# Designing an antibody Fv against an MpsC domain protein

The target is the Na+-translocating membrane potential-generating system MpsC domain-containing protein from Bacillales.

Target sequence (residues written without a prefix): MDQSFKKKLSILYNEINKEMFNVGVQSQKIYTIENQALIYAKINRLPVFNMLGEERKELLLSLESAVASSFKNLLKERIEATFNMPVTAVFKDYDPGTGYICTVISFDKTLTK

Starting Fv (heavy chain H: and light chain L:, each numbered sequentially): VH: EVQLQQSGAELVKPGASVKLSCTASGFDFEDVSVHWVKQRPEKGLEWIGRILPYNGETKYDPKFQDKATITADTSSNTAYLQLSSLTSEDTAVYYCAGQLDVPTIYWGQGTTLTVSS VL: DIQMTQSPASLSASVGETVTITCRASGNIGMLLAWYQQKQGKSPQLLVYNVKSLTDGVPSRFSGSGSGTQYSLKINSLQPEDFGSYYCQHLGFRGNTFGGGTKLEIK

Here is the predicted structure of the unmutated complex.
């Protein structure tokens, strides 16, 4: 998969972040390995999540899970529509201590050739 | 030069089947989705379905699920639309379109199908 | 499946006028909306994708807008070459539907 794929994916990922969180990512790097694209990004956490105290921890985890699920669904939909390829899986994890997100998108064919 | 060349006009009888073709040149056939679109006289565009040539996956509008079969042959860069049990309602111009990505869409010239007794 | 309701079905306007064509989806289609122009006897041509992005070579007098289920194509300062039919399309990987079309006639 060429630089055009990585550039389009980078733009699309950033646009979804703006739509959901009203702010894009601080930085991102995209890698392709066989049938997978990995997006490693630094984000700003929404201030409202920082305002919830420890007594609301279970509510915060549930909200973040729901937000992540919605993000993954929107990302899958837009990638499939943009690139004409089925997305077979989306994995996403966030490290709140550092602000990094790792997103892995699996496709049904090799991206690099 | 990118081109989608469709087969010539067809005149067929009700109850028959027909297979229309769409041959691509000037781009990698395995990188596109191939769509088929129906347009009856004085009517709008109707999406029939599409195929991904590289894996053979198809999707159809439910209205055409039992009418149309879309196939592709990557060795000849050709997609096909087969229409079965033809009636006068199938008289239309049929377009193929090759979509490389969202803003990059190439259209064939259309094939006129006439179903007449 | 998503149904697309496009209006008006036909529209007459003079050169220099501004017109708006609307399209309503039966469910939320988000950014997956395109607009096509078709001249009589010709294949359709993509004008707008992702709601408001213009295809290369499309004049800036065309603009798309909308979100959710309501979308519009606006043509400012109509020119003679804008005569033809216009279609909205839900352009998704999992499903596609055209609107009924709008025939734009220049007075």
């Amino acid at each position: 998969m060429d630089q055009s794929f990585k550039k389009k994916l980078s733009i699309l990922y950033n646009e979804i972040n703006k739509e959901m969180f009203n702010v894009g990512v601080q930085s991102q790097k995209i890698y392709t390995i066989e049938n997978q694209a990995l997006i490693y990004a630094k984000i700003n956490r929404l201030p409202v999540f920082n305002m919830l105290g420890e007594e609301r921890k279970e509510l915060l985890l549930s909200l973040e899970s729901a937000v992540a699920s919605s993000f993954k669904n929107l990302l899958k939909e837009r990638i499939e529509a943009t690139f004409n390829m089925p997305v077979t899986a989306v994995f996403k994890d966030y490290d709140p201590g550092t602000g990094y997100i790792c997103t892995v998108i699996s496709f049904d064919k090799t991206l690099t050739k | 030069e990118v081109q989608l060349q469709q087969s010539g006009a067809e005149l067929v009888k009700p109850g028959a089947s027909v297979k229309l073709s769409c041959t691509a040149s000037g781009f990698d056939f395995e990188d596109v989705s191939v769509h088929w679109v129906k347009q009856r006289p004085e009517k709008g565009l109707e999406w029939i379905g599409r195929i991904l040539p590289y894996n053979g996956e198809t999707k159809y509008d439910p209205k055409f699920q039992d009418k149309a079969t879309i196939t592709a042959d990557t060795s000849s860069n050709t997609a096909y639309l087969q229409l079965s049990s033809l009636t006068s309602e199938d008289t239309a111009v049929y377009y193929c379109a090759g979509q490389l990505d969202v803003p990059t869409i190439y259209w064939g010239q259309g094939t006129t199908l006439t179903v007449s007794s | 499946d998503i149904q697309m309701t496009q209006s008006p079905a036909s529209l007459s306007a003079s050169v220099g006028e501004t017109v708006t064509i609307t399209c309503r989806a039966s469910g939320n289609i988000g950014m997956l909306l395109a607009w096509y122009q078709q001249k009589q006897g010709k294949s359709p041509q993509l004008l707008v994708y992702n709601v408001k992005s213009l295809t290369d070579g499309v004049p800036s007098r065309f603009s798309g807008s909308g979100s959710g289920t309501q979308y519009s194509l606006k043509i400012n300062s109509l020119q003679p070459e804008d005569f033809g039919s216009y279609y909205c399309q839900h352009l998704g990987f999992r499903g596609n539907t055209f609107g009924g079309g709008t025939k734009l006639e220049i007075k």

Every structure described here, and every gain, loss or lack of change in binding, is a computed estimate rather than a measurement.

## Round 1

If the binder is given H:L52→S, it is predicted to bind the target far worse. In the starting design, this CDR-H2 leucine rests against the target's loop residue P86. With serine, no reliable complex is predicted. A small polar side chain is probably a poor substitute for leucine against the nonpolar proline ring. The starting design remains the incumbent, the best design so far, on which the next variant is built.

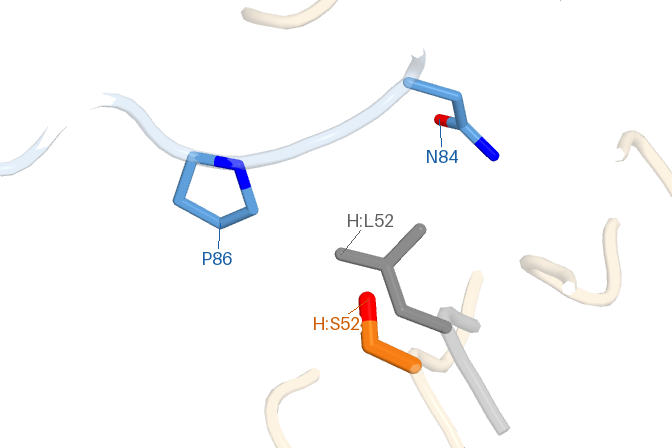
H:L52→S beside the target's N84 and P86, with the old side chain in gray, the new one in orange and target residues in blue. Each close-up shows one of several predicted models, with close polar atoms joined by dashes; the text follows the consensus of the predictions, so the two can differ.

## Round 2

Against the target, L:G30→N is predicted to make a better binder. The CDR-L1 glycine has no lasting contact. Asparagine lies against L74 and hydrogen-bonds to its backbone, as well as to E77 and R78, while its own backbone also bonds to R78. Elsewhere, L:F93 gains contact with A81.

An amide both donates and accepts hydrogen bonds, which plausibly suits a helix presenting opposite charges side by side. This variant becomes the incumbent.

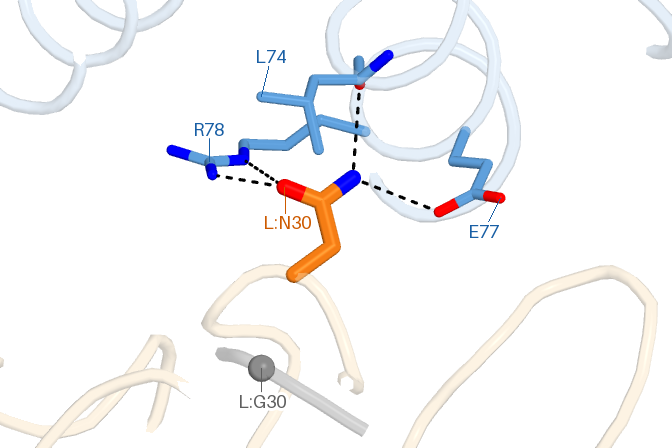
L:G30→N with the target's L74, E77 and R78.

## Round 3

According to the prediction, the H:N55→D/L:M31→R/L:F93→P variant binds far worse than the incumbent. It has no dependable placement on the target, so only the old contacts offer clues. H:N55 hydrogen-bonds to D108 and L:M31 lies against R78, so both replacements could bring like charges together. Proline also removes the aromatic ring that covers E80, A81, N84, M85 and P86. Any of these changes could be responsible, and none is kept.

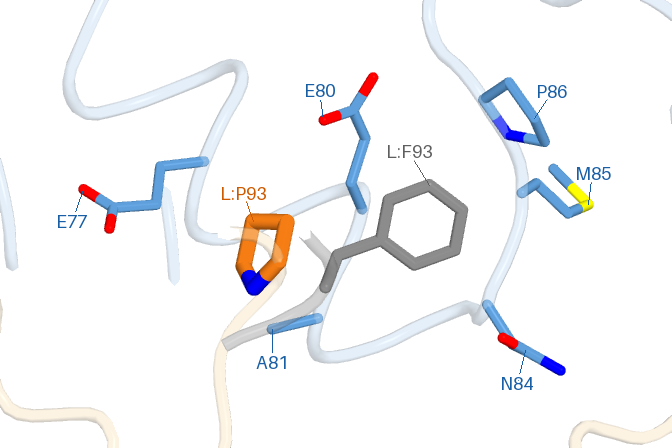
L:F93→P with the target's E77, E80, A81, N84, M85 and P86.

## Round 4

With L:N30→D/L:L91→R/L:F93→P, binding is expected to fall sharply relative to the incumbent. No convincing complex emerges. Aspartate resembles L:N30 in shape, but its side chain cannot donate a hydrogen bond to the L74 backbone and may repel E77. Arginine adds length and charge where L:L91 only grazes A81. Since the L:F93 ring is also lost, the causes cannot be separated. The incumbent stays.

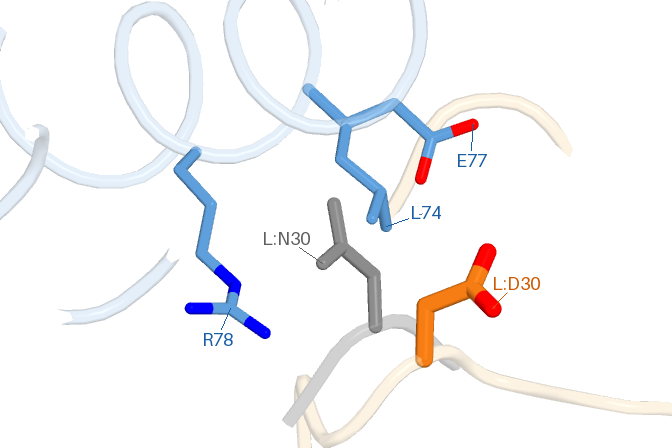
L:N30→D with the target's L74, E77 and R78.

## Round 5

Given H:N55→Q/L:M31→G/L:F93→L, the binder is predicted to bind worse. Glutamine loses the hydrogen bond to D108, glycine hardly reaches R78, and leucine keeps E80, N84 and P86 but gives up A81 and M85. Unmutated residues are affected too: H:Y54 lets go of D108, and L:N30 loses its bond to the L74 backbone. Contacts thin out on both chains, so no single mutation can be blamed. The set is dropped.

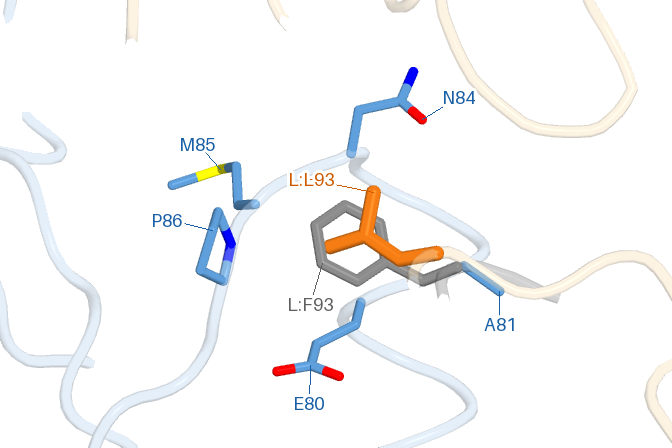
L:F93→L with the target's E80, A81, N84, M85 and P86.

## Round 6

H:S33→L/H:Y54→V/L:F93→H makes for a far worse binder in the prediction. The variant cannot be placed with confidence. Leucine lacks the hydroxyl with which H:S33 bonds to N84, valine is much shorter than the tyrosine reaching D108 and K109, and histidine offers a smaller, more polar ring than phenylalanine. Disturbing two neighbors of N84 at once may be costly. The incumbent is unchanged.

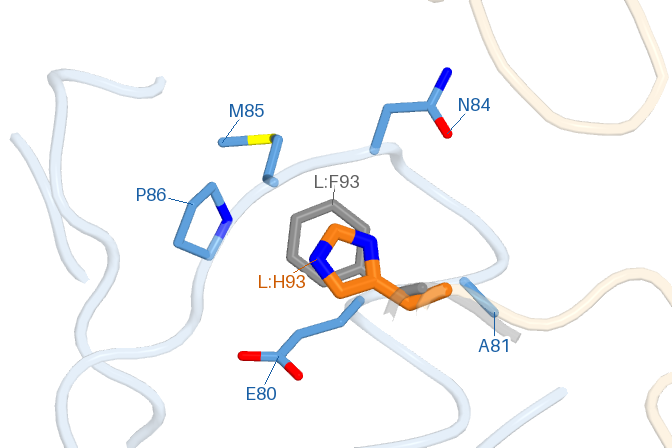
L:F93→H with the target's E80, A81, N84, M85 and P86.

## Round 7

The H:D101→Y/L:N30→F/L:L32→R variant is computed to bind far worse than the incumbent. There is no trustworthy structure to inspect, but the chemistry suggests several problems. Tyrosine cannot keep the salt bridge from H:D101 to K8, and phenylalanine cannot make the side-chain hydrogen bonds of L:N30. L:L32 sits against R78 and A81, so arginine there would approach another positive charge. These mutations are discarded.

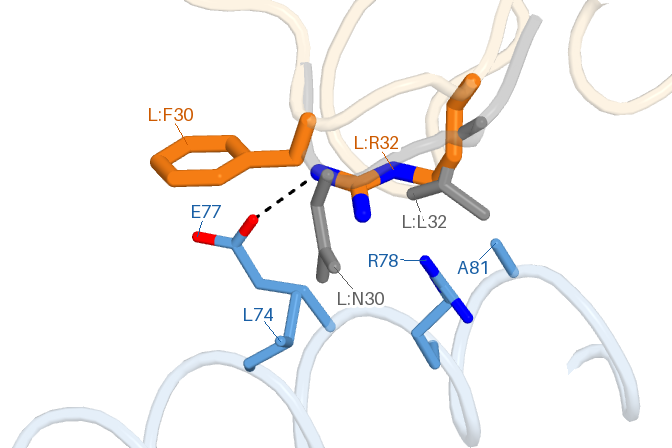
L:N30→F/L:L32→R with the target's L74, E77, R78 and A81.

## Round 8

With L:S53→H, binding is expected to stay about level with the incumbent. The CDR-L2 serine has no consistent partner, whereas the longer histidine hydrogen-bonds to E15. A new hydrogen bond need not bring a net gain, perhaps because both partners must give up bonds to water to form it. The incumbent keeps its serine.

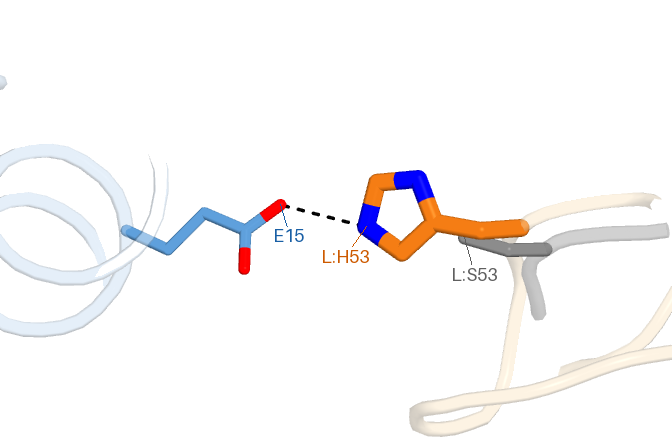
L:S53→H with the target's E15.

## Round 9

If the binder receives H:P103→D, it is predicted to bind much as before. Neither proline nor aspartate at this CDR-H3 position holds a stable contact with the target, which fits the neutral result. The loop appears to tolerate both the added charge and the loss of proline's rigidity. The mutation is not adopted.

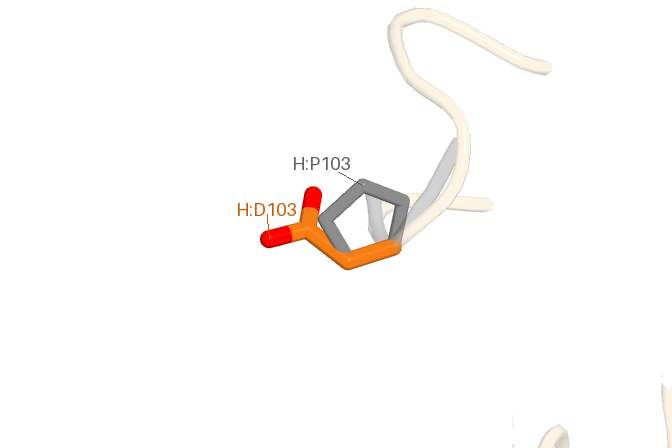
H:P103→D, with no target residue near enough to be drawn.

## Round 10

Against the target, H:Q99→I/L:S53→H/L:L91→A is predicted to give a better binder. H:I99 retains the hydrogen bond to N84, which uses the binder's backbone and so can survive a change of side chain. L:H53 again reaches E15, and L:A91 only brushes A81, as leucine does. Elsewhere, H:S33 settles against N84 and the H:V102 backbone bonds to K8.

Since L:S53→H alone is neutral, the gain probably involves one or both of the other mutations, perhaps by adjusting how the loops sit. All three enter the incumbent.

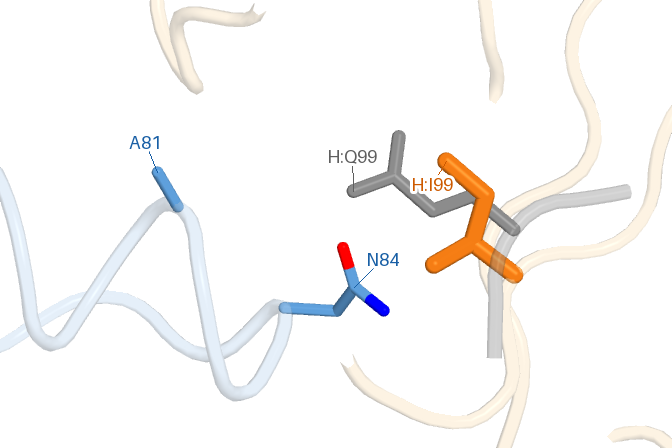
H:Q99→I with the target's A81 and N84.

## Round 11

According to the prediction, the H:E30→T/H:Y54→S/H:V102→A variant binds better than the incumbent. Threonine gives up a marginal contact with K109, and serine abandons the tyrosine's contacts with D108 and K109. H:A102 loses the backbone bond to K8 but still nestles against T82, hydrogen-bonded backbone to backbone.

Elsewhere, L:L32 gains contact with E77 and L:N50 bonds to T82. The bond from H:N55 to D108 disappears, as does the packing of H:S33 against N84 and of L:N30 against R78. The Fv may be trading the D108 and K109 patch for a better seat on the helix, though no one mutation can be credited. All three are carried forward.

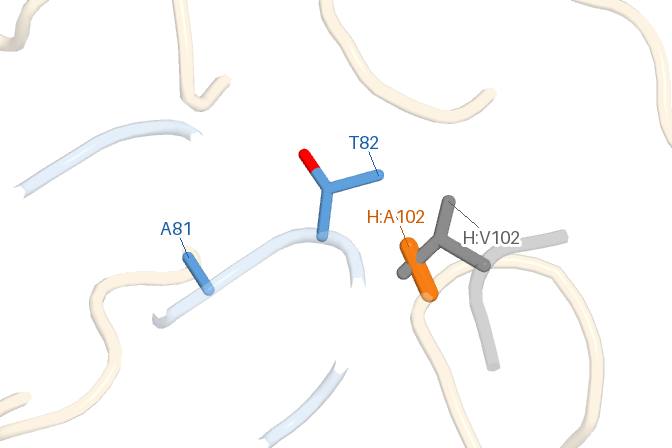
H:V102→A with the target's A81 and T82.

## Round 12

Once H:V32→L/H:S33→E/L:N30→L is introduced, binding is expected to drop far below that of the incumbent. The prediction finds no reliable arrangement. H:V32 skims N84 and H:S33 hydrogen-bonds to it, so enlarging both could crowd that residue. Leucine is close to L:N30 in size but has no polar group to offer L74, E77 or R78. The incumbent stands.

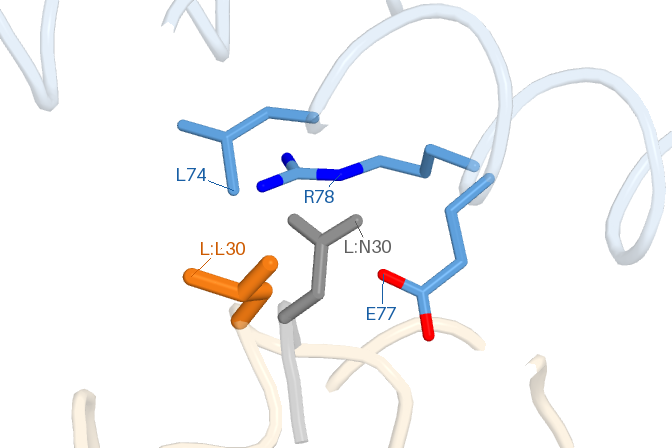
L:N30→L, laid onto the incumbent's pose, with the target's L74, E77 and R78.

## Round 13

Given H:L100→S/L:N30→E/L:L32→F, the binder is predicted to bind far worse. Its position on the target is uncertain. H:L100 has only glancing contact with F83 and N84, so contacts say little about its role. Glutamate in place of L:N30 could repel E77, and phenylalanine may be too bulky for the space L:L32 fills against E77, R78 and A81. None of these mutations is retained.

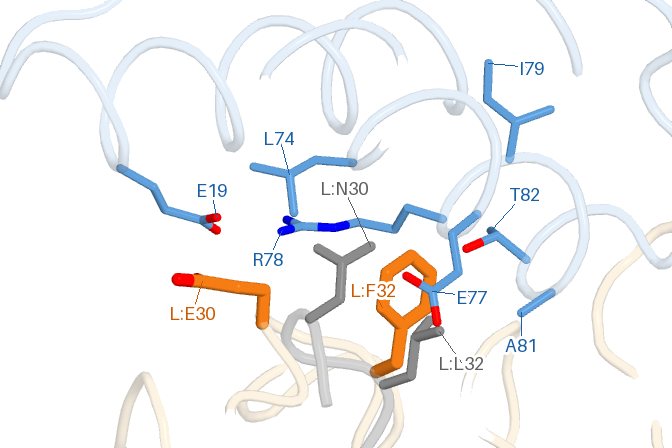
L:N30→E/L:L32→F, laid onto the incumbent's pose, with the target's E19, L74, E77, R78, I79, A81 and T82.

## Round 14

On its own, L:F93→L makes for a worse binder in the prediction. Phenylalanine spans E80, A81, N84, M85 and P86, where the helix runs into a loop, while leucine holds only E80 and P86. This isolates one mutation from round 5 and suggests that hydrophobicity is not enough: the broad, flat ring seems to fit this surface better than a branched chain. Phenylalanine stays.

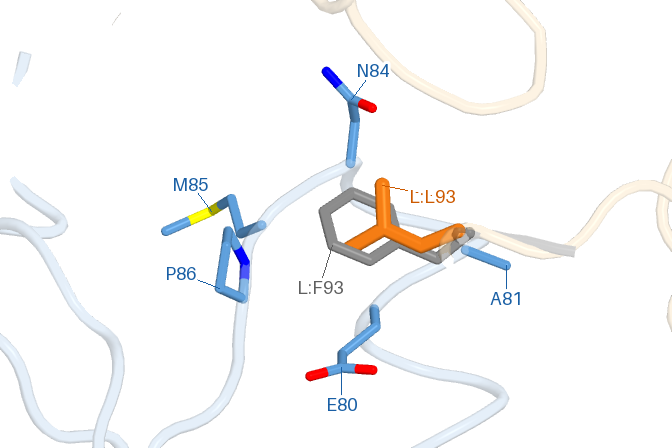
L:F93→L with the target's E80, A81, N84, M85 and P86.

## Round 15

The H:D101→T/H:P103→D/L:V51→A variant is computed to bind about as well as the incumbent. Threonine loses the salt bridge to K8 and the close fit against F83, but H:D103 now forms its own salt bridge to K8. Neither L:V51 nor L:A51 engages the target, although the neighboring L:K52 gains a salt bridge to E15.

The new charge pairs plausibly offset the loss. Compare round 9, where H:D101 is still present and H:D103 finds no partner. The incumbent is retained.

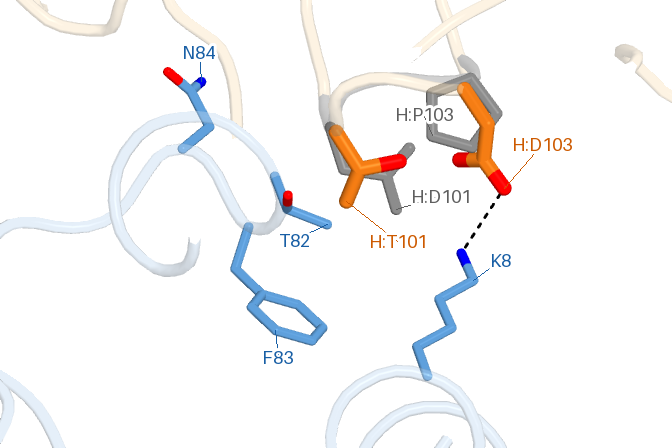
H:D101→T/H:P103→D with the target's K8, T82, F83 and N84.

## Round 16

With H:D101→L/L:N50→M/L:F93→R, binding is expected to decrease greatly relative to the incumbent. No credible complex is obtained. This time the acid that pairs with K8 is removed without a replacement. Methionine lacks the amide that bonds to T82, and arginine puts a flexible, charged chain where the aromatic ring lies. Each is a plausible cost, and all are set aside.

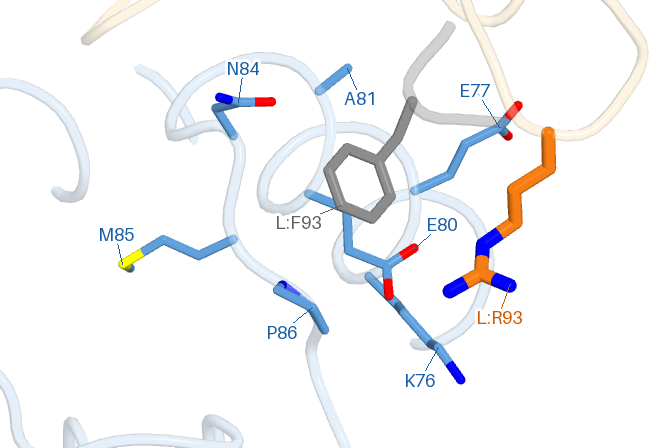
L:F93→R, laid onto the incumbent's pose, with the target's K76, E77, E80, A81, N84, M85 and P86.

## Round 17

If the binder is given H:A102→Y/L:N30→M/L:R94→L, it is predicted to bind worse. Tyrosine preserves the T82 contacts and restores a backbone bond to K8. Methionine still touches L74 and keeps its backbone bond to R78, but the asparagine's side-chain hydrogen bonds are gone. Leucine forfeits the salt bridge from L:R94 to E80. In addition, L:L32 slips off E77 and L:F93 off A81.

The visible losses all lie in the light chain, which suggests, without proving, that the cost arises there. The incumbent remains.

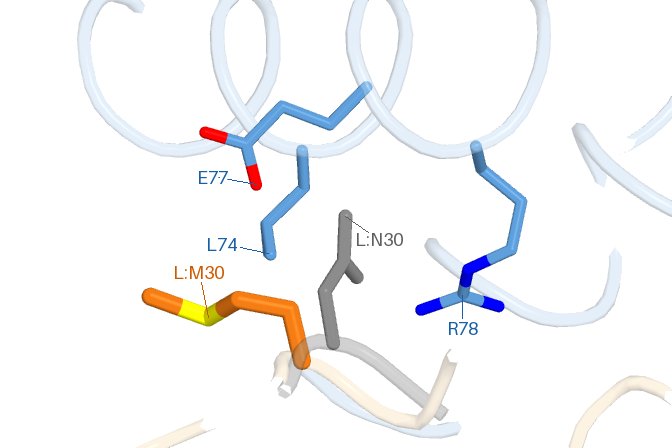
L:N30→M with the target's L74, E77 and R78.

## The final design

The best design overall is the incumbent from round 11. It carries H:E30→T/H:Y54→S/H:Q99→I/H:V102→A and L:G30→N/L:S53→H/L:L91→A. It is predicted to bind far better than the starting Fv, and its interface is modelled with confidence.

Final sequence: VH: EVQLQQSGAELVKPGASVKLSCTASGFDFTDVSVHWVKQRPEKGLEWIGRILPSNGETKYDPKFQDKATITADTSSNTAYLQLSSLTSEDTAVYYCAGILDAPTIYWGQGTTLTVSS VL: DIQMTQSPASLSASVGETVTITCRASGNINMLLAWYQQKQGKSPQLLVYNVKHLTDGVPSRFSGSGSGTQYSLKINSLQPEDFGSYYCQHAGFRGNTFGGGTKLEIK

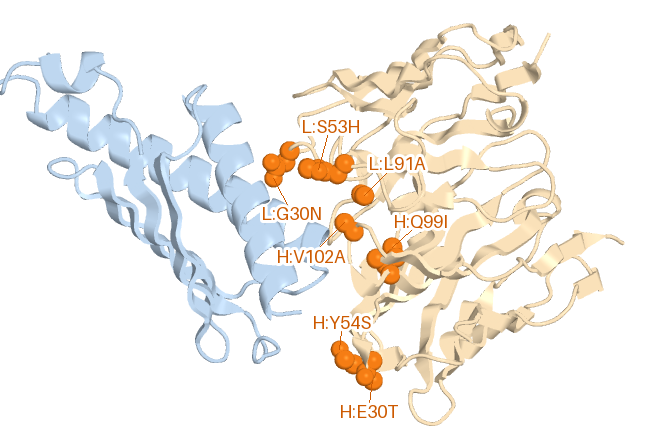
The whole final complex, with the target in pale blue, the binder in pale orange and side chains that differ from the start as orange spheres.

## What this target wants from a binder

The predictions favor a binder that follows the target's helix from L74 to F83 and continues over the loop from N84 to P86. Single mutations give the clearest evidence. They support an amide at L:N30 for hydrogen bonds to L74, E77 and R78, and an aromatic ring at L:F93 across the end of the helix. They also favor leucine over serine at H:L52, which meets P86 in the starting complex.

The supporting contacts are less directly tested. L:M31 and L:L32 supply nonpolar packing around R78, while the polar H:S33 and L:N50 bond to N84 and T82, respectively. H:I99 and H:A102 hydrogen-bond through their backbones. L:R94 pairs with E80, and K8 takes an acid at either H:101 or H:103. The contacts with D108 and K109 appear dispensable, and a hydrogen bond to E15 adds little alone.

The predictions argue against replacing L:N30 or L:F93, since every variant that does so fares worse. More tentatively, because these mutations come only in combinations, they disfavor bulkier residues at H:S33 or L:L32, like charges beside E77 or R78, and leaving K8 without an acidic partner.